A tyrosine on a helix marked the middle of the binding site, with charged and polar side chains beside it and an arginine on a nearby strand. The target was a transporter substrate-binding domain-containing protein from Treponema berlinense, and the binder was an antibody Fv. All structures and binding outcomes here were computed, not measured.

Target sequence: MSLAFLVGNDASAVEDNLFEDQTVRLGYFYRPSFQEGMQDDEQKNGFGYEYLQKISYLSGWRYEYVYGTFETLFEKLKSGEIDILAGVRDTKERRGLVNFSDFIMSQEDGENYYICTAKRRTDLLKKLNSTLS

Starting design: VH: QVQLVQSGAEVKKPGSSVKVSCKASGGSFRKYPFSWVRQAPGQGLEWMGGIIPLLGIPNYAQKFQGRVTITADESTSTAYMELSSLRSEDTAVYYCARGLTEFVFDAPAYWGRGTLVTVSS VL: DIQMTQSPSTLSASVGDRVTITCRASEGISQWLAWYQQKPGKAPKLLIYKASTLESGVPSRFSGSRSGTEFTLTISSLQPDDFATYYCQQYYTPRKTFGGGTKVEIK

A model of the two together, with the target as the first chain:
């Protein structure tokens, strides 16, 4: 565990604000109508994007976008190189590798899609689950 | 380039309400944060509140909580600010402004020309 | 709400002077501070966002910096067009707040 994670919210206001602005690294992959706009200065679209905007507004999270394919981003989520990835289909293998939100983000063709956090980031999972409940 | 066209000047009596409109054109509306900012004669800028039309959840400065209502109509690309229980101290120019980017907390960047509201007894 | 204390409230300067305006936040706001210029009868104009990033079309004589909760707007060589009132604004929280303003006057 990083030493920075031991500091409480009140203490973080005195330090270099490691947790104050709540910046999270968000994996962002192209999928038509779900997530579009694959660079920081490009207009972003899609219902997945809009869902993530609501989470940002309610949680106070600011996103640092990490662009890539779903496959590459899922590997980064497993390693903790990114914190959050949306639009993840529910499979038993994946549930053992990353944390899944308690809520369903979307459904497509009878399949449920979730927002996931890196396994170590139980703090983000807790915040995520409380934001929409 | 986005342009924000505000409704015209109004003269109001104390105790009444005013509703100012802000129509966006030439750029996206629904995904951007919109702010309302007022400036009394000879005074500084005062942020009143804002909304992201897509999300439909306004936020208000503490001073105006309970007197201000901010809404957005996606079908007309128009944001509204209504201030109730007007007092002479509410005489000011009321500005709307859109955020620079779609970031939900982004700073006001593109401004309307302002709407003068005069509250006189 | 986060308070933004801006100083000085008024500043007299000559063309060519280096001008410095300071804004202090009542609590940590990271880099989420903007600077605005306003001339009489006009809407505010965004100069700087993210504490130090110049908006498109803003002259390079304008610069912004941050040290903790203290933010500084600097005009390296004041021009006639720069006589105006300047405001800082935090946008760390949804409830944004402006500083009280600094009027930059001739002499």
């Amino acid at each position: 565990m990083s030493l920075a994670f031991l500091v409480g919210n009140d203490a973080s206001a005195v330090e270099d604000n490691l947790f104050e602005d709540q910046t999270v690294r968000l994996g962002y992959f192209y999928r038509p109508s779900f997530q579009e706009g694959m660079q920081d200065d490009e207009q972003k679209n899609g219902f997945g994007y809009e869902y993530l905007q609501k989470i940002s507004y309610l949680s106070g999270w600011r996103y640092e976008y990490v662009y890539g394919t779903f496959e590459t981003l899922f590997e980064k989520l497993k390693s903790g190189e990114i914190d959050i990835l949306a639009g993840v289909r529910d499979t038993k293998e994946r549930r053992g590798l990353v944390n899944f939100s308690d809520f369903i983000m979307s459904q497509e063709d009878g399949e449920n899609y979730y927002i996931c956090t890196a396994k170590r980031r139980t703090d983000l999972l807790k915040k995520l689950n409380s934001t929409l409940s | 380039q986005v342009q924000l066209v505000q409704s015209g000047a109004e003269v109001k009596k104390p105790g009444s309400s005013v509703k100012v409109s802000c129509k966006a054109s030439g750029g996206s509306f629904r995904k951007y944060p919109f702010s309302w900012v007022r400036q009394a004669p000879g005074q500084g800028l005062e942020w009143m509140g804002g909304i992201i039309p897509l999300l439909g959840i306004p936020n208000y400065a503490q001073k105006f909580q309970g007197r201000v209502t901010i809404t957005a109509d996606e079908s007309t690309s128009t944001a509204y600010m209504e201030l109730s229980s007007l007092r002479s101290e509410d005489t000011a120019v009321y500005y709307c402004a859109r955020g620079l980017t779609e970031f939900v907390f982004d700073a006001p960047a593109y401004w309307g020309r302002g709407t003068l509201v005069t509250v006189s007894s | 709400d986060i308070q933004m204390t801006q100083s000085p409230s008024t500043l007299s300067a000559s063309v060519g002077d280096r001008v410095t305006i300071t804004c202090r936040a009542s609590e940590g706001i990271s880099q989420w501070l903007a600077w605005y210029q306003q001339k009489p009868g006009k809407a505010p104009k965004l100069l700087i966002y993210k504490a130090s990033t110049l908006e498109s079309g803003v002259p390079s004589r304008f610069s912004g910096s941050r040290s903790g909760t203290e933010f500084t707007l600097t005009i390296s060589s004041l021009q006639p067009d720069d006589f105006a009132t300047y405001y800082c604004q935090q946008y760390y929280t949804p409830r944004k707040t402006f500083g009280g303003g600094t009027k930059v006057e001739i002499k």

Numbering runs sequentially along each chain, not by an antibody scheme. Binder residues carry VH or VL, and unprefixed residues belong to the target. At the start, VH CDR-H2 and CDR-H3 flanked the tyrosine, Y57, while CDR-H1 reached Q43, K44, N45 and E50. VL met E20, D21 and the arginine, R62. Each design was compared with the template, the best design up to that point.

## Design 1

VL I29V and VL S30A changed CDR-L1, where the isoleucine had no lasting target contact and the serine lay against D21. Predicted affinity declined sharply from the starting template. The variant could not be placed reliably on the target. Losing a hydroxyl beside an acidic loop may have mattered, as may shortening a residue that could support CDR-L1.

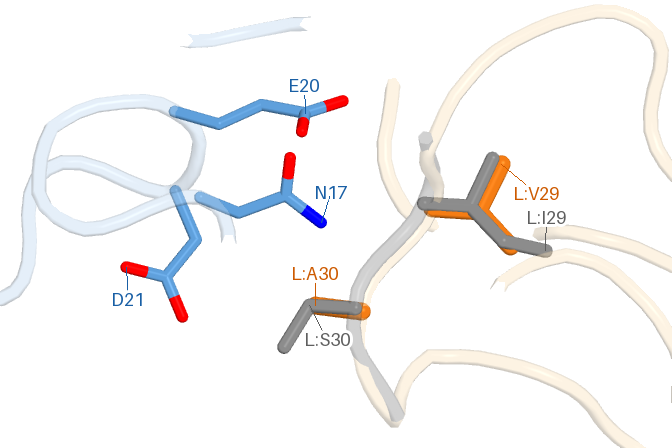
VL S30A and VL I29V laid onto the template's pose near N17, E20 and D21, with old side chains gray, new ones orange and target residues blue. Throughout, dashed lines are the polar contacts of just the one model drawn; the text follows the consensus of the predictions, so the two can differ.

## Design 2

VH F103A and VH F105L removed CDR-H3 rings that had rested on R62 and on Y57 and G60, respectively. VL Q31K replaced a residue with no regular contact. The binder showed a predicted gain in affinity and became the template.

VH A103 only grazed Q53, while VH L105 lay against G60 and R62 and hydrogen-bonded to R62 through its backbone. VL K31 stayed clear, and VH S28 lost its bond to Q43. Smaller side chains may have let CDR-H3 settle closer, though no swap was isolated.

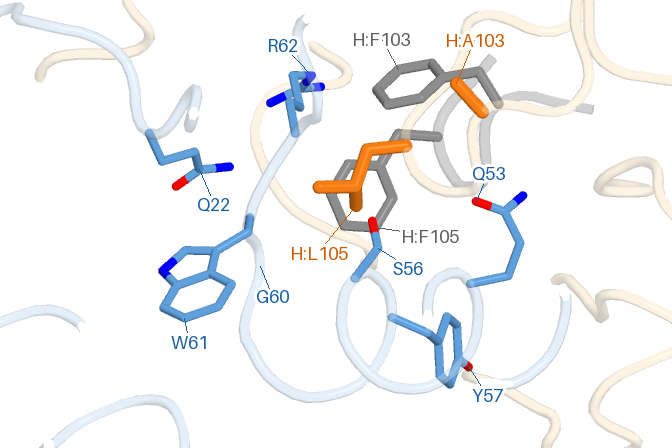
VH F105L and VH F103A with Q22, Q53, S56, Y57, G60, W61 and R62.

## Design 3

VH L55Y replaced a CDR-H2 leucine nestled against Q53, K54 and Y57. The swap was predicted to disfavor binding. The tyrosine kept K54 and Y57, but the pose shifted. VH K31 took over the E50 salt bridge from VH R30 and lost its bonds to K44 and N45. The ring probably fitted the helix less well, and contacts gained elsewhere did not compensate.

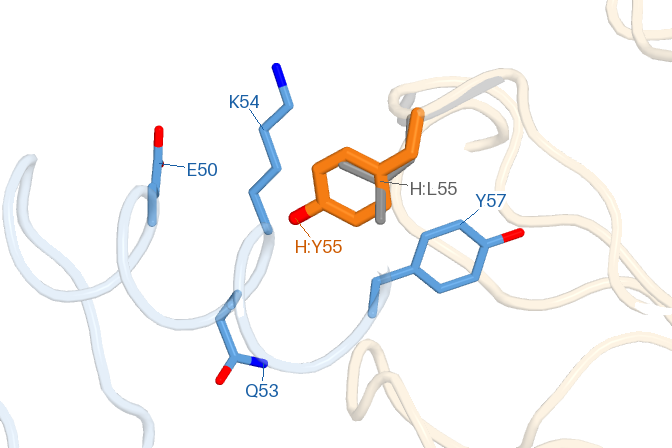
VH L55Y near E50, Q53, K54 and Y57, with the old binder laid onto the new pose.

## Design 4

VL K31S changed a residue without a stable contact, and VL Y92M replaced a CDR-L3 tyrosine that touched Q22 and bonded to R62 through its backbone. The variant was modelled as a severely compromised binder. The pose moved, VL M92 met only E20, and VL S31 remained unengaged. The tyrosine may have helped hold the backbone against R62.

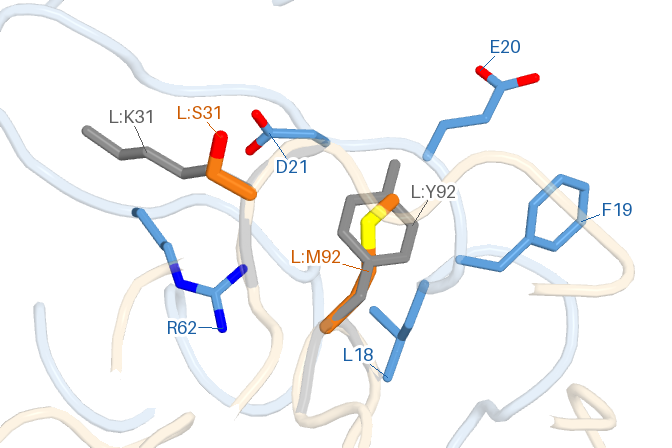
VL Y92M and VL K31S near L18, F19, E20, D21 and R62, with the old binder laid onto the new pose.

## Design 5

VH L55K replaced the leucine against Q53, K54 and Y57, and VL Y91L changed a residue whose backbone bonded to R62. The predicted grip was far looser than before. No dependable pose emerged. A lysine beside K54 could have been repelled, but the VL swap may also have contributed.

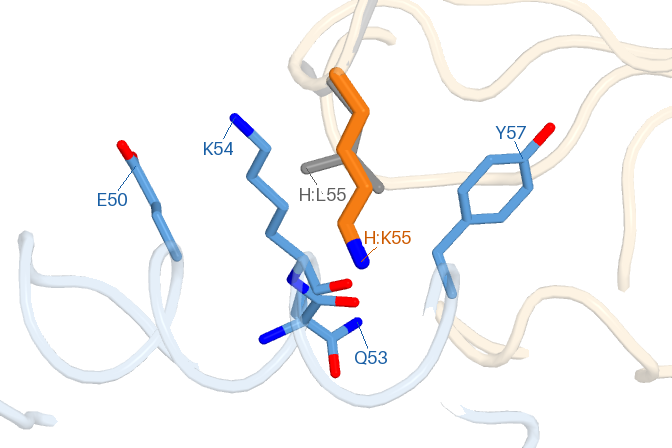
VH L55K laid onto the template's pose near E50, Q53, K54 and Y57.

## Design 6

VH L54W enlarged a leucine touching E50. VH I57L changed a residue that leaned on Y57 and bonded to it through the backbone. Together they produced a large loss in predicted binding. VH W54 reached E50 and Q53, and VH L57 kept the old contacts. The contacts did not explain the loss, although the indole may have been too bulky.

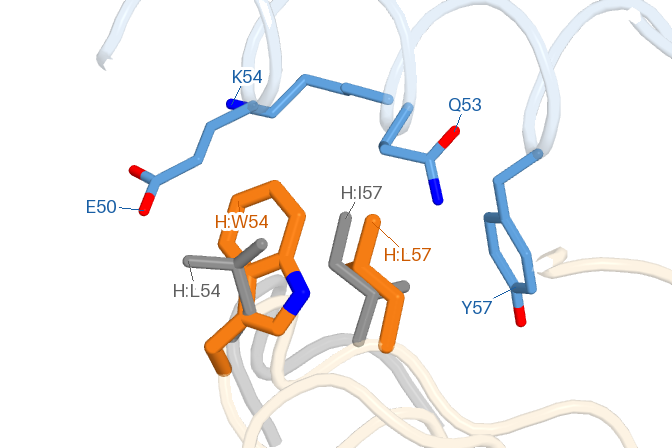
VH L54W and VH I57L with E50, Q53, K54 and Y57.

## Design 7

VH L55K again replaced the leucine on the helix, now alongside VH N59L, where the asparagine had brushed Y57, and VL E27W, outside the contacts. Predicted affinity fell steeply, and the binder's placement was uncertain. The lysine shared with design 5 strengthened the suspicion that positive charge was unwelcome beside K54, though it was never tested alone.

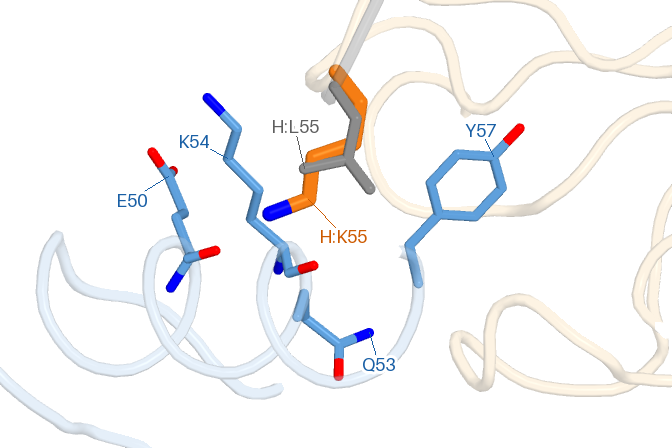
VH L55K laid onto the template's pose beside E50, Q53, K54 and Y57.

## Design 8

VH N59I replaced the asparagine at the edge of Y57, and VL Y92K replaced the tyrosine engaging Q22 and R62. The binder showed a loss of predicted affinity. VH I59 settled against Y57, while VL K92 kept the backbone bond to R62 but lost Q22. As with methionine, a flexible chain may have been a poor substitute for the ring.

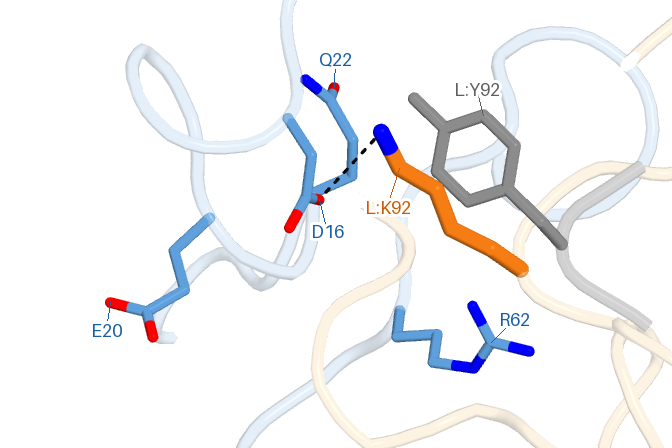
VL Y92K with D16, E20, Q22 and R62.

## Design 9

VH E102D shortened a glutamate bonded to Y49 and, through its backbone, to Q53. VH A103I enlarged the alanine that skimmed Q53. The pair was predicted to be roughly binding-neutral and was not kept. VH D102 retained only the Q53 bond, VH I103 made no lasting contact, and VH L105 lost its backbone bond to R62. The lost bonds apparently mattered little or were offset.

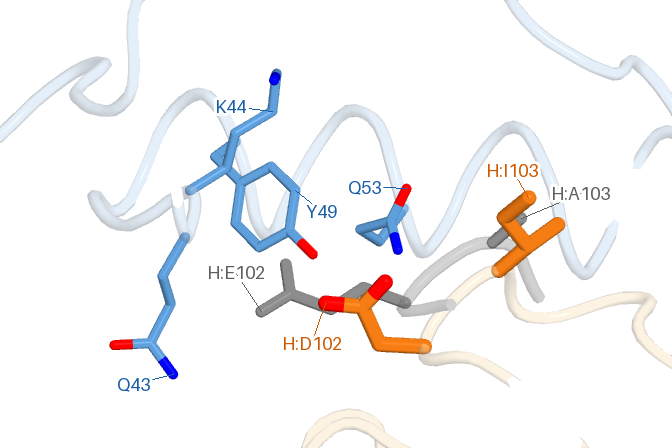
VH E102D and VH A103I with Q43, K44, Y49 and Q53.

## Design 10

VH A103L changed the same alanine near Q53, and VL E55Q neutralized a CDR-L2 residue with no regular target contact. The variant was modelled as a much poorer binder. Neither new residue engaged the target, and VH E102 even gained a bond to Q43. The contacts offered no explanation, and bulk alone seemed unlikely after the isoleucine in design 9.

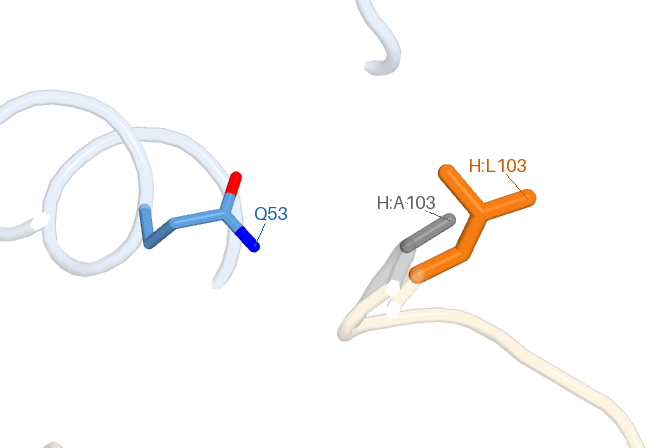
VH A103L beside Q53.

## Design 11

VH R30H replaced the arginine salt-bridged to E50, VH L54R replaced the leucine touching E50, and VL E27L changed a noncontacting residue. The expected grip was much looser than the template's. VH R54 now paired with E50, while VH H30 and VL L27 had no persistent contacts. Relocating the salt bridge may have been poor compensation for losing both the original arginine and the leucine's nonpolar surface.

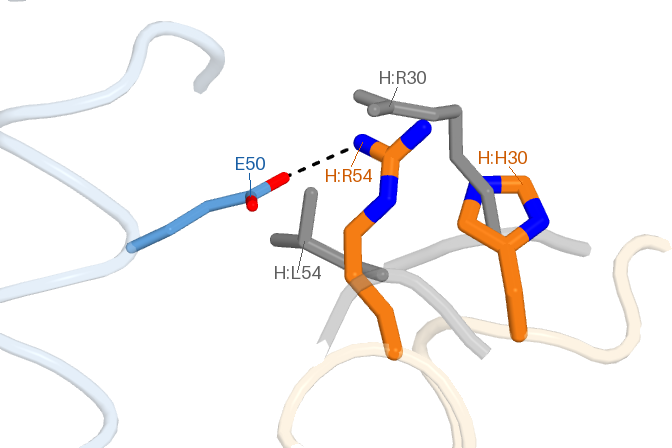
VH L54R and VH R30H beside E50.

## Design 12

VH I57K changed a residue bonded to and resting on Y57, VH L105T changed the leucine at G60 and R62, and VL S30T changed the serine at D21. The swaps produced a loss in computed binding. VH K57 preserved its contacts and VL T30 moved to E20. VH T105 held R62 but lost G60, and VH V104 left Q53, suggesting that threonine filled this space less well.

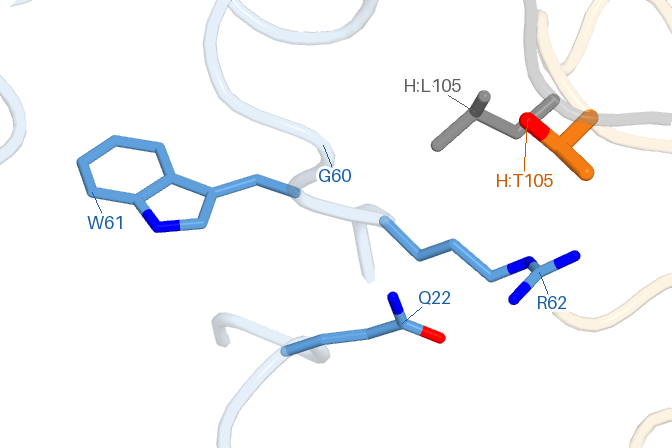
VH L105T with Q22, G60, W61 and R62.

## Design 13

VL W32Q removed a ring lying against D21 and R62. VL Y91E and VL Y92D replaced the tyrosines whose backbones bonded to R62, the latter also touching Q22. Predicted affinity dropped far below the template's, and no trustworthy pose was found. The acids might have complemented R62, but they replaced aromatic surface and were probably repelled by E20 and D21.

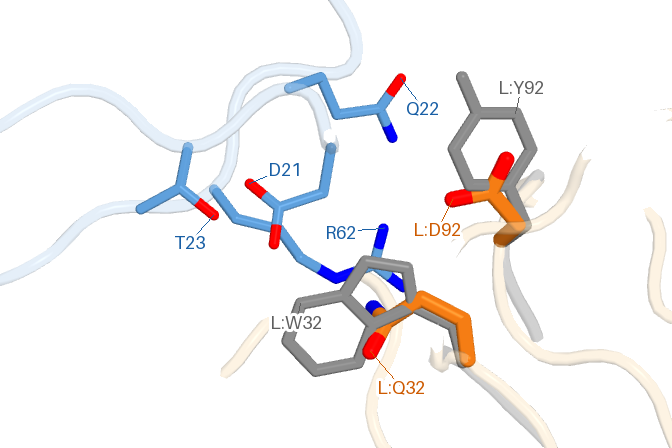
VL Y92D and VL W32Q laid onto the template's pose near D21, Q22, T23 and R62.

## Design 14

VH I52L and VH L54I exchanged isomers at positions touching Y57 and E50, respectively. The binder showed a loss of modelled affinity. VH L52 left Y57 and only brushed Q53, while VH I54 stayed on E50 and the VH P58 backbone gained a bond to Y57. With size unchanged, side-chain branching probably governed the fit.

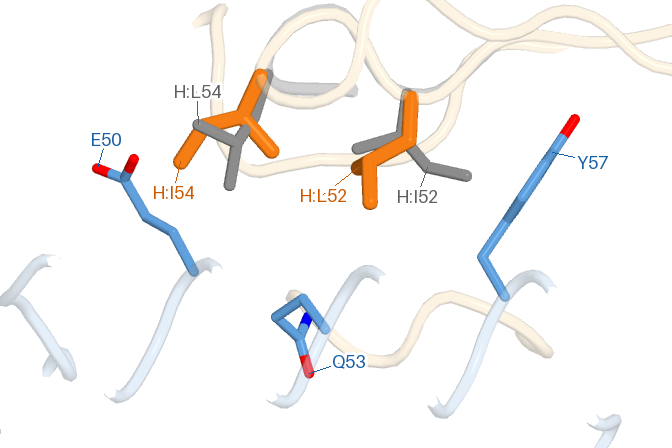
VH L54I and VH I52L with E50, Q53 and Y57.

## Design 15

VH P58E replaced a CDR-H2 proline in slight contact with Y57, and VH A107P changed a CDR-H3 residue without a stable contact. The pair was predicted to favor binding, and this design became the template.

Neither position gained contacts itself. Instead, VH N59 bonded to Y57, VH L54 reached Q53 and VH S28 regained Q43. VH L55 left Y57, and the backbone bonds of VH I57 and VH L105 disappeared. The effect was probably indirect, perhaps from loosening one loop or stiffening the other.

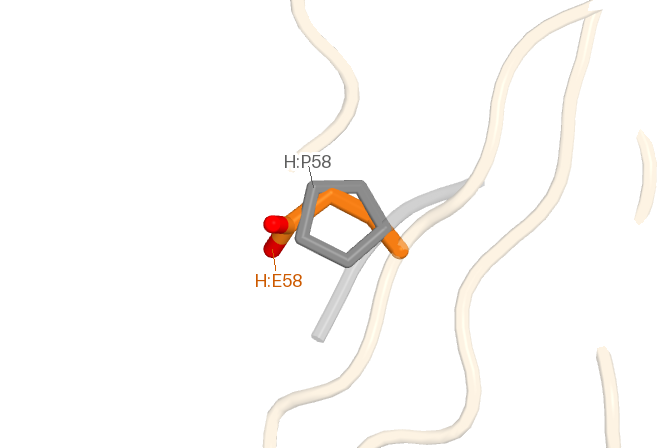
VH P58E with the old binder laid onto the new pose and no target residue close enough to draw.

## Design 16

VH K31H replaced a CDR-H1 lysine that touched Q43 and Y49 and bonded to N45 and the K44 backbone. The variant was modelled as an improved binder and became the template. The histidine kept those hydrogen bonds and added one to Q43, which also exchanged its VH S28 bond for one from VH E102. A compact ring able to donate and accept hydrogen bonds probably suited this polar loop.

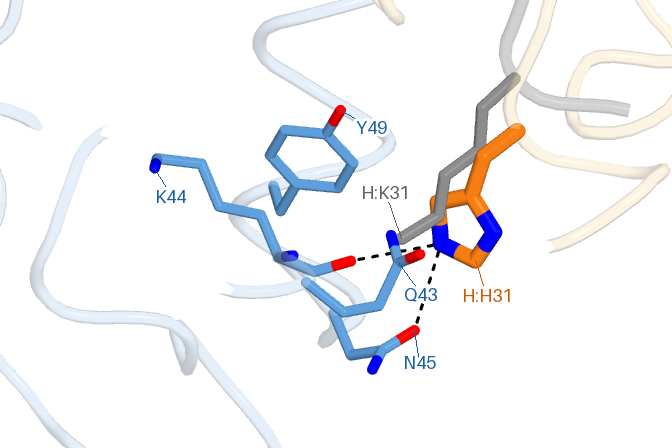
VH K31H with Q43, K44, N45 and Y49.

## Design 17

VH H31K reversed that swap at the Q43 loop. VH L54I changed the leucine against Y49, E50 and Q53, and VH L105W enlarged the one against G60 and R62. The predicted grip was looser than before.

VH K31 lacked the Q43 bond and VH I54 kept only E50. VH W105 added Y57 and a bond to the S56 backbone, while VL P94 lost Y57. Design 16 implicated the returning lysine, but the tryptophan's own effect remained unknown.

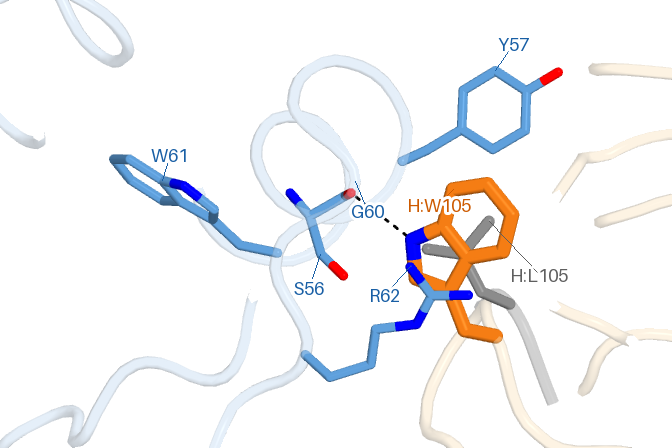
VH L105W with S56, Y57, G60, W61 and R62.

## What the target wanted

Design 16 was the best overall, with a confidently modelled interface and far better predicted binding than the start. It carried VH K31H, VH P58E, VH F103A, VH F105L, VH A107P and VL Q31K.

Final sequence: VH: QVQLVQSGAEVKKPGSSVKVSCKASGGSFRHYPFSWVRQAPGQGLEWMGGIIPLLGIENYAQKFQGRVTITADESTSTAYMELSSLRSEDTAVYYCARGLTEAVLDPPAYWGRGTLVTVSS VL: DIQMTQSPSTLSASVGDRVTITCRASEGISKWLAWYQQKPGKAPKLLIYKASTLESGVPSRFSGSRSGTEFTLTISSLQPDDFATYYCQQYYTPRKTFGGGTKVEIK

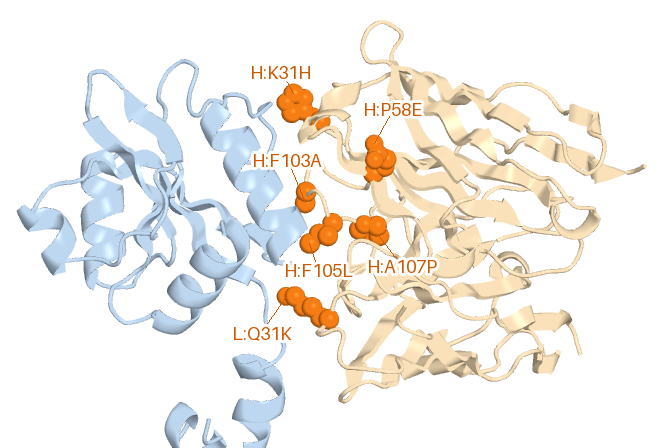
The final complex, with the target pale blue, the binder pale orange and side chains that differ from the start as orange spheres.

The predictions favored aliphatic side chains along the target helix. VH I52, VH I57 and VH V104 surrounded Y57 with VL P94, while VH L54 and VH L55 covered E50 and Q53. Polar partners completed this face: VH R30 paired with E50, VH N59 bonded to Y57, and VH H31 engaged Q43, K44 and N45. Histidine at that position was the only predicted gain traced to a single swap.

Around R62, the predictions favored VH L105 and the aromatic VL W32, VL Y91 and VL Y92, with the tyrosines bonding through their backbones. VL S30 and the framework residue VL R66 gave E20 a hydrogen bond and a salt bridge.

They disfavored tyrosine at VH 55. With less certainty, because the swaps came in groups, they also disfavored lysine there, replacing VH L54, and trading the VL aromatics for flexible or acidic side chains.